# Designing a minibinder against ribosomal protein bL21

The target is the bacterial large ribosomal subunit protein bL21.

Target sequence: MFAVIKTGGKQYSVTAGDTITVMALEGAAGDKITFDEVLFVGAEGSAKIGAPLVAGASVTGEIAEQARSPKTLSFKKRRRQNSKRKRGHRQDLTIVRITGIEAGA

Starting binder: SEIERLRRNGRYEEAARLIVRLARRWVREYGYERGMRRVRNILRRVGISEEYTETTLLLLDMLLRRGYRREHVLMMEFLRKILQQ

Modelled complex:
């Protein structure tokens, strides 16, 4: 059984036991999370297709790690330096281990 | 296009088969990136939503990498359903 989920504006195909890297989610390593936006569930001999979401479906996971994307450099020149104390960001990423898929009704 | 005509005539399974056949041919002939871009373009011309287009490309990637009958059956079910919308 696998599913296609949408999180952070991107889609991922997942099965239980997979590890995926997604746009940052809140939480710490070990926290359980649930993805509610399920677009497709594929099982043996059947498919549930969302219109746009599969009703009652969810995918559960556990946060494995919070990480940052590697960065290309070079933001120089006209970069406004420290006009504010807080900064923009790199892409913060969350590594999630998929633990289960609920196919819904 | 022929896919549009098949869809308009309610021949959804035939349209789905043609999409998969073209995807395999285009990836073989033009390479993975260009082939998948051609698939994306035809789905857009047919009027498939961007969200379903992304899902289709994910499922095609799985089918092309694994090639099992199971992935093909699921791909066909998915395409047939979205073409009916």
């Amino acid at each position: 059984m696998f599913a296609v989920i949408k999180t952070g504006g991107k889609q991922y195909s997942v099965t239980a036991g997979d590890t995926i890297t997604v746009m940052a989610l809140e939480g710490a390593a070990g926290d359980k999370i649930t993805f509610d936006e399920v677009l497709f569930v594929g099982a043996e001999g059947s498919a549930k297709i969302g219109a746009p979401l599969v009703a009652g479906a969810s995918v559960t996971g556990e946060i494995a790690e919070q990480a940052r994307s590697p960065k290309t450099l070079s933001f120089k020149k006209r970069r406004r330096q420290n006009s504010k104390r807080k900064r923009g960001h790199r892409q913060d990423l969350t590594i999630v281990r998929i633990t289960g898929i609920e196919a819904g009704a | 296009s022929e896919i549009e005509r098949l869809r308009r005539n309610g021949r959804y399974e035939e349209a789905a088969r043609l999409i998969v056949r073209l995807a395999r041919r285009w990836v073989r002939e033009y390479g993975y990136e260009r082939g998948m871009r051609r698939v994306r373009n035809i789905l857009r011309r047919v009027g498939i939503s961007e969200e379903y287009t992304e899902t289709t490309l994910l499922l095609l990637d799985m089918l092309l990498r694994r090639g099992y009958r199971r992935e093909h059956v699921l791909m066909m079910e998915f395409l047939r359903k979205i073409l009916q919308q």

All structures and changes in binding described here are a computational model's predictions, not experimental observations.

## Step 1

With Ala16Gly/Leu59Ala/Arg69Glu, the binder ranks better than the start and becomes the working design. Only position 59, on helix 4, steadily touches the target, and alanine still reaches target Phe2 and Phe40. Elsewhere, binder Arg66 gains a salt bridge to target Asp18, and binder Tyr68 settles against target Met1 and Phe2. The smaller side chain may let the helix seat more closely, though the three replacements cannot be separated.

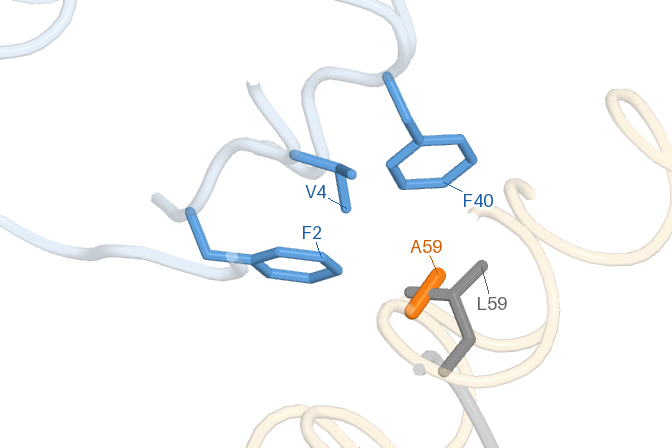
Leu59Ala beside target Phe2, Val4 and Phe40, with the old side chain gray, the new one orange and target residues blue. In every panel, a dashed line is a polar contact in that particular model; the text counts only contacts that most of the models share.

## Step 2

Met62Glu/Tyr68Lys/Phe78Glu ranks worse and is dropped. The binder shifts, and its Glu62 keeps target Phe2 but loses Ser13. Binder Lys68 trades target Met1, Phe2 and Thr15 for a salt bridge with Glu44, while binder Glu78 leaves target Phe40. The bridge to target Asp18 also breaks. Charged residues are probably poor substitutes for the methionine and aromatic ring that cover target Phe2.

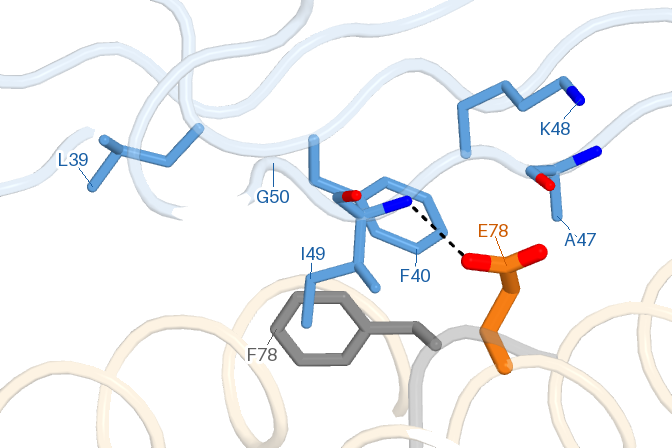
Phe78Glu near target Phe40, Ala47, Lys48 and Ile49.

## Step 3

After Glu54Lys/Tyr68Asn/Glu77Arg, computed binding goes down sharply, so the working design stays. The variant has no reliable placement on the target, leaving only the old contacts as clues. Binder Glu54 rests on target Gln11, and binder Glu77 only grazes the surface. Losing the tyrosine ring over target Met1 and Phe2 could be responsible, as could either charge reversal.

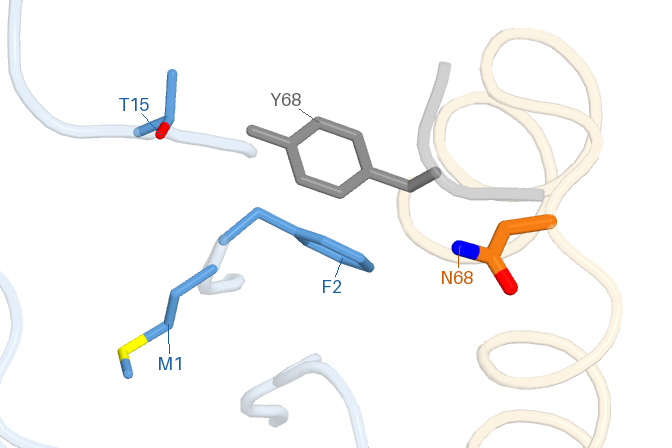
Tyr68Asn, laid onto the working design's pose, with target Met1, Phe2 and Thr15.

## Step 4

Arg7Met/His72Phe/Phe78Glu ranks far better, and all three replacements carry forward. Binder positions 7 and 72 have no lasting target contact before or after. On helix 5, Glu78 gives up the ring's packing against target Phe40 and merely brushes Ala47 and Ile49, while binder Tyr52 gains contact with that isoleucine. These changes do not readily explain so large a gain. Phe78Glu also appears in step 2, a reminder that one replacement cannot be judged by its group's result.

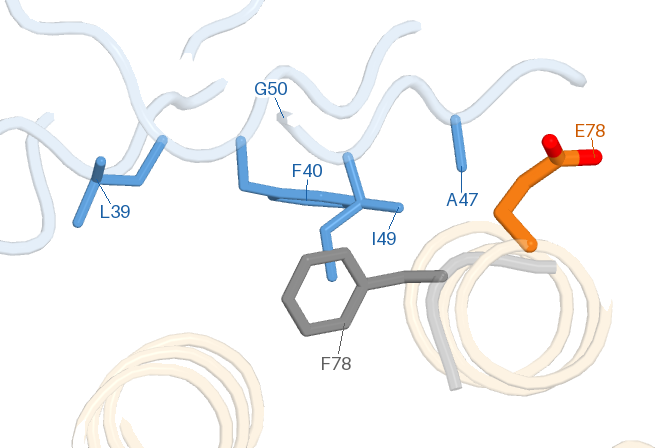
Phe78Glu alongside target Phe40, Ala47 and Ile49.

## Step 5

The Tyr52Arg/Met62Lys/Ile82Gln variant ranks far worse and is discarded. Binder Arg52 keeps the hydrogen bond to the backbone of target Gly50 but no longer lies against Ile49. Binder Gln82 likewise exchanges packing on target Ile49 and Ala51 for a backbone hydrogen bond. A new salt bridge from binder Lys62 to target Asp18 apparently cannot make up for placing polar groups near hydrophobic surfaces.

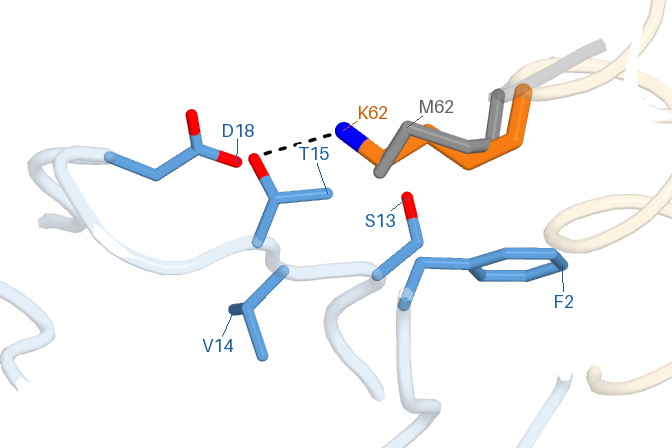
Met62Lys among target Phe2, Ser13, Val14 and Asp18.

## Step 6

Glu54Leu/Glu71Ile/Ile82His sends computed binding down steeply and is not kept. Binder Ile71 adds contacts with target Phe2 and Phe40, binder Leu54 still meets target Gln11, and binder His82 hydrogen-bonds to the backbone of target Ile49. The cost seems to fall elsewhere: binder Glu51 loses its salt bridge to target Lys6 and its backbone hydrogen bond to Gln11, and binder Tyr52 releases target Gly50.

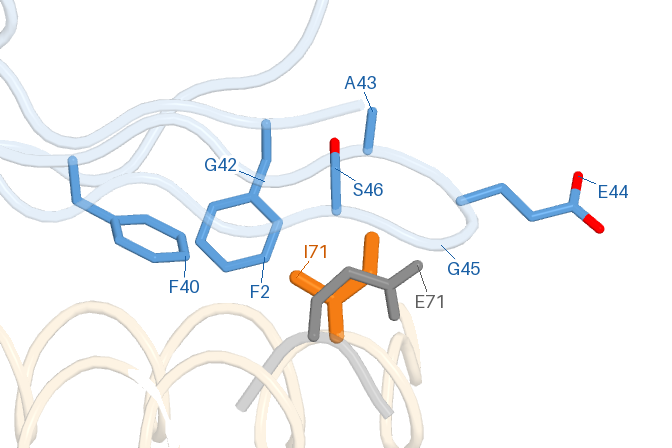
Glu71Ile with target Phe2, Phe40, Gly42 and Ala43.

## Step 7

With Glu51Asn/Thr55Ile/Ala59Phe, the binder ranks far worse, and the working design stands. Binder Asn51 holds neither target Lys6 nor Gln11. Binder Ile55, lacking threonine's hydroxyl, lies against target Leu39 and Phe40, and both hydrogen bonds from that position to target Gln11 vanish. Although binder Phe59 also reaches target Phe40, the extra hydrophobic contact seems a poor exchange for the polar anchors of helix 4.

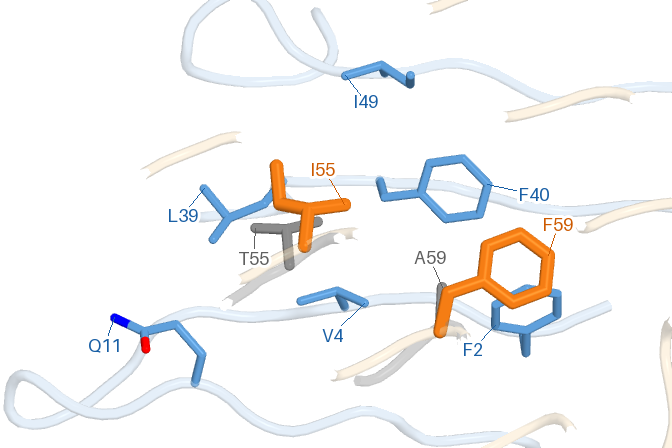
Thr55Ile and Ala59Phe facing target Phe2, Gln11, Leu39 and Phe40.

## Step 8

Tyr52Leu/Leu58Gln/Arg65Asn leaves computed binding about the same and is not adopted. Binder Leu52 keeps target Ile49 but loses the hydrogen bond to Gly50, and binder Asn65 gives up only a marginal contact. Binder Gln58 retains most of leucine's packing while adding hydrogen bonds to target Gln11 and Ser13. An amide can pair with exposed strand backbone, so gains and losses may cancel.

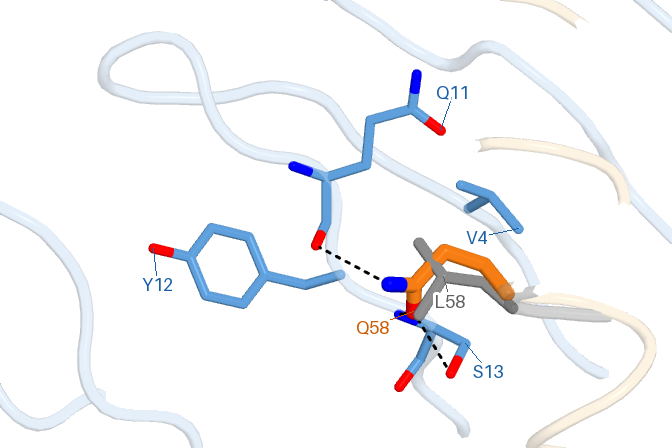
Leu58Gln against target Val4, Gln11, Tyr12 and Ser13.

## Step 9

For Glu51Trp/Ala59Phe/Glu71Gln, the ranking is far worse, and nothing carries forward. No dependable bound arrangement emerges. Tryptophan cannot reproduce the salt bridge from binder Glu51 to target Lys6, and phenylalanine may crowd the spot where binder Ala59 meets target Phe2. Both suspicions fit step 7, though a contribution from binder Gln71 cannot be excluded.

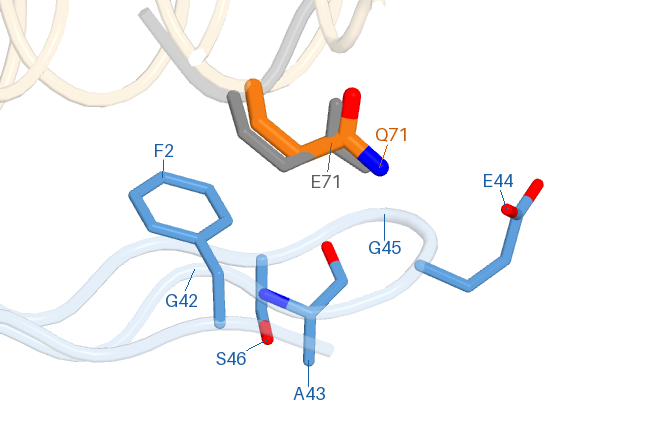
Glu71Gln with target Phe2 and the stretch from Gly42 to Ser46.

## Step 10

Glu71Tyr/Leu74Tyr/Glu78Phe brings computed binding down and is set aside. The two new tyrosines hydrogen-bond to the backbone of target Glu44 and Gly45, and binder Phe78 returns to target Phe40. Meanwhile, binder Tyr52 loses its hold on target Ile49 and Gly50. Three added rings on helix 5 may win local contacts while disturbing the fit of helix 4.

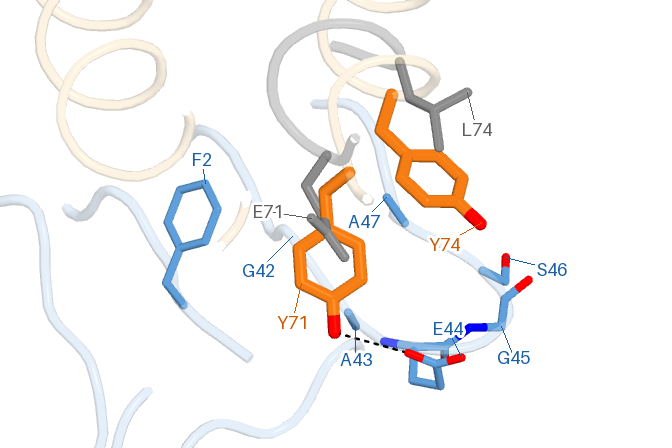
Glu71Tyr and Leu74Tyr along target Gly42 to Ala47.

## Step 11

Thr55His/Leu58Thr/Tyr68Val ranks far worse, leaving the working design in place. The modelled complex is too uncertain to show new contacts. In the working design, Thr55 hydrogen-bonds to target Gln11, binder Leu58 spans target Val4 and Gln11 to Ser13, and binder Tyr68 covers the target's N-terminus. Disturbing all three probably removes too much support at once.

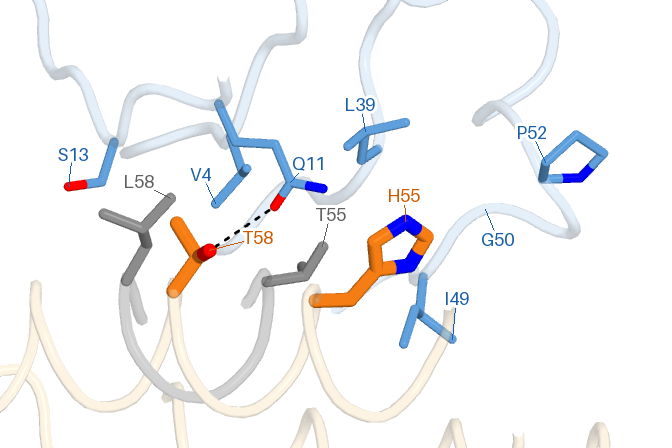
Leu58Thr and Thr55His near target Val4, Gln11, Ser13 and Leu39.

## Step 12

With Met7Arg/Tyr52Arg/Ala59Val, computed binding goes down a long way, and the variant is dropped. As in step 5, binder Arg52 holds target Gly50 but loses Ile49. Binder Val59 adds target Phe40, yet its helix 4 neighbours lose contacts with target Gln11, Ser13 and Val14, perhaps because the branched side chain nudges the helix. Reverting binder position 7 could matter too, although it makes no steady contact.

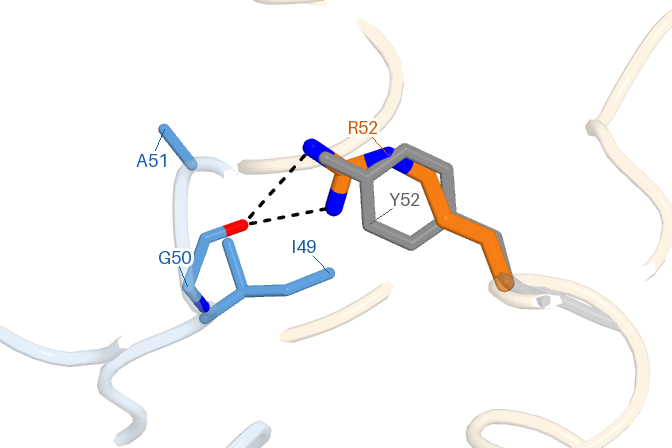
Tyr52Arg beside target Ile49, Gly50 and Ala51.

## Step 13

Tyr68Ile/Glu78Ile/Ile82Leu ranks far worse and is not retained. Binder Ile68 loses all of tyrosine's contacts with target Met1 and Phe2. Binder Ile78 gains target Phe40, while binder Leu82 keeps target Ile49 but not Ala51. The missing tyrosine is a plausible cause, and added hydrophobic packing at binder position 78 does not rescue the variant.

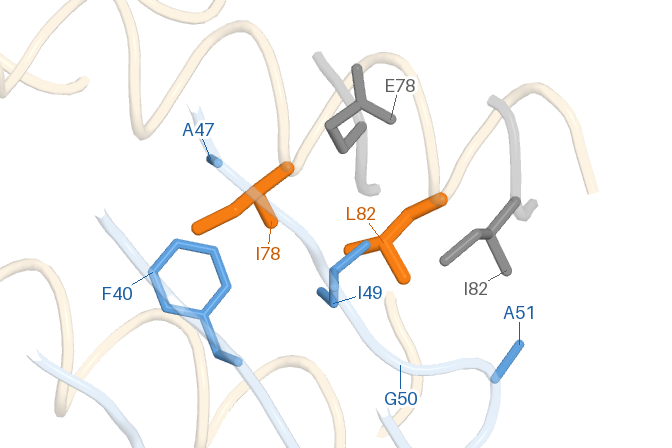
Glu78Ile and Ile82Leu around target Phe40, Ile49 and Ala51.

## Step 14

Leu58Met/Glu71Asn/Glu78Lys ranks about level with the working design, which stays. Binder Met58 preserves most of leucine's strand contacts, and binder Asn71 hydrogen-bonds to the backbone of target Ala43 and Ser46. Binder Lys78 rests on target Ala47. That this charge reversal passes without a net penalty suggests that position 78 does not specifically need an acid.

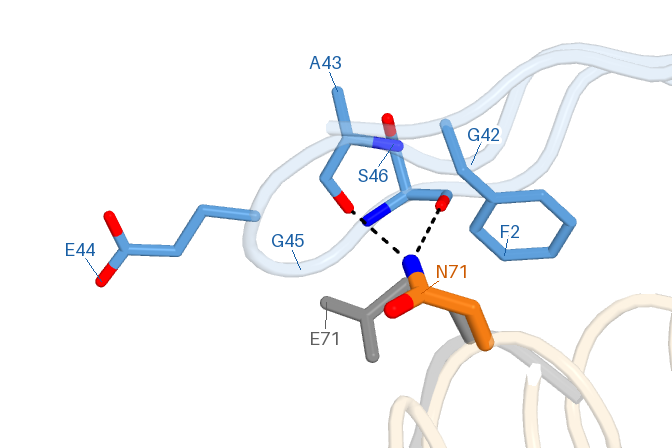
Glu71Asn next to target Gly42, Ala43 and Ser46.

## Step 15

After Thr56Ile/Leu63Ala/Ile82Ala, computed binding goes up, making this the working design. Binder positions 56 and 63 have no stable target contact in either form. Binder Ala82 only skims target Ile49, whereas isoleucine lies against both Ile49 and Ala51, and some contacts elsewhere disappear too. The contacts do not explain the gain; an effect on the binder's own helices is possible.

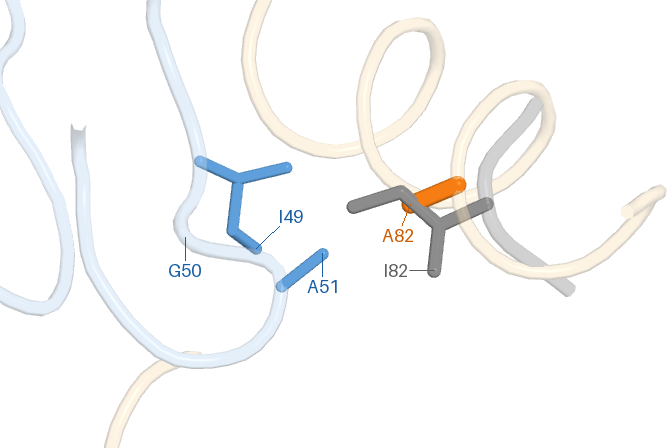
Ile82Ala opposite target Ile49, Gly50 and Ala51.

## Step 16

The Ser1Asp/Tyr68Ser/Glu69Ile variant ranks worse and is discarded. Binder positions 1 and 69 form no persistent target contacts before or after. Binder Ser68 still touches target Phe2 but no longer reaches Met1. Since that is the only evident interface change, it supports the inference that this loop benefits from a large aromatic side chain.

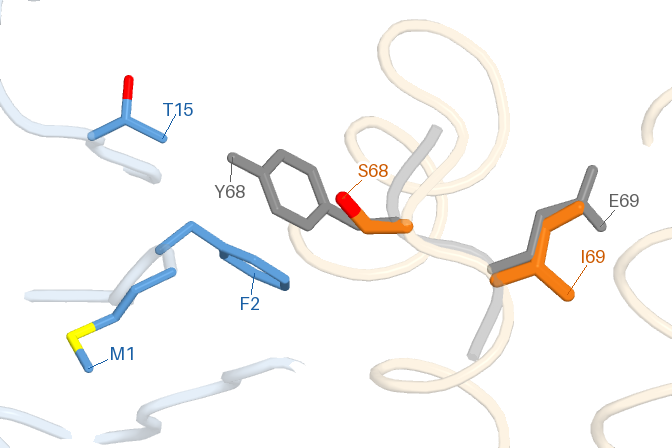
Tyr68Ser and Glu69Ile with target Met1, Phe2 and Thr15.

## Step 17

Glu71Arg/Leu74Ile/Met75Phe drives computed binding far down and is not kept. Binder Arg71 adds target Phe2 and Glu44, binder Ile74 adds target Ala47, and binder Phe75 keeps methionine's partners, target Phe40 and Ile49. Lost contacts therefore cannot account for the result. Crowding, or isoleucine's lower preference for helices, might contribute.

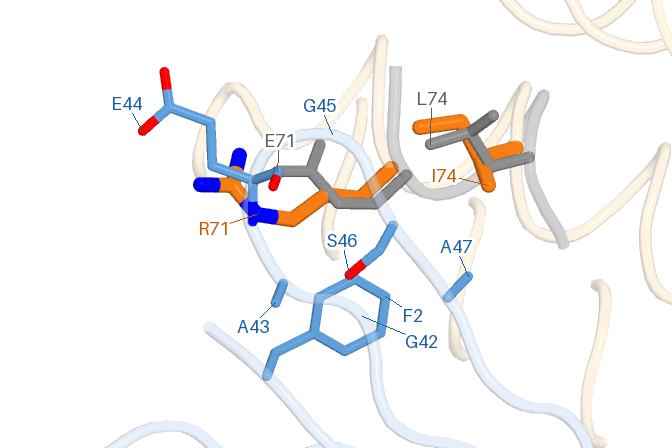
Glu71Arg and Leu74Ile by target Phe2 and Gly42 to Ala47.

## What the predictions favor

The best design overall comes from step 15 and ranks far better than the start, with a confidently predicted interface. It carries Arg7Met/Ala16Gly/Thr56Ile/Leu59Ala/Leu63Ala/Arg69Glu/His72Phe/Phe78Glu/Ile82Ala.

Final binder: SEIERLMRNGRYEEAGRLIVRLARRWVREYGYERGMRRVRNILRRVGISEEYTETILLALDMALRRGYEREFVLMMEELRKALQQ

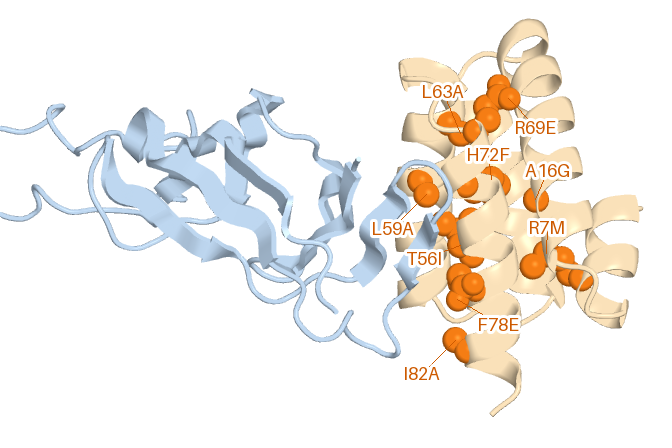
The final complex, with the target pale blue, the binder pale orange and side chains that differ from the start as orange spheres.

Because replacements come in threes, preferences at single positions are inferences. On helix 4, the predictions favor polar anchors: an acid at binder position 51 for target Lys6, and threonine at 55 for target Gln11. Binder position 52 suits a side chain that covers target Ile49, such as tyrosine or leucine. Binder position 58 needs to reach along target Gln11 to Ser13, as leucine, methionine and glutamine do.

Around target Phe2, the favored binder residues are a small Ala59, an uncharged Met62 and an aromatic Tyr68, with Arg66 bridging to target Asp18. On helix 5, binder Met75 and Leu79 cover target Ile49, while binder Glu71 and Leu74 follow the target's Gly42 to Ser46 turn. Nearby, the binder does well with a polar residue at 78 and alanine at 82.

The changes to avoid are replacing binder Glu51, Thr55 or Tyr68, enlarging Ala59, and introducing arginine at 52, a charge at 62 or bulky residues at 71. Every variant with one of these ranks worse, often despite new contacts, so the predictions favor preserving the existing anchors over adding more packing.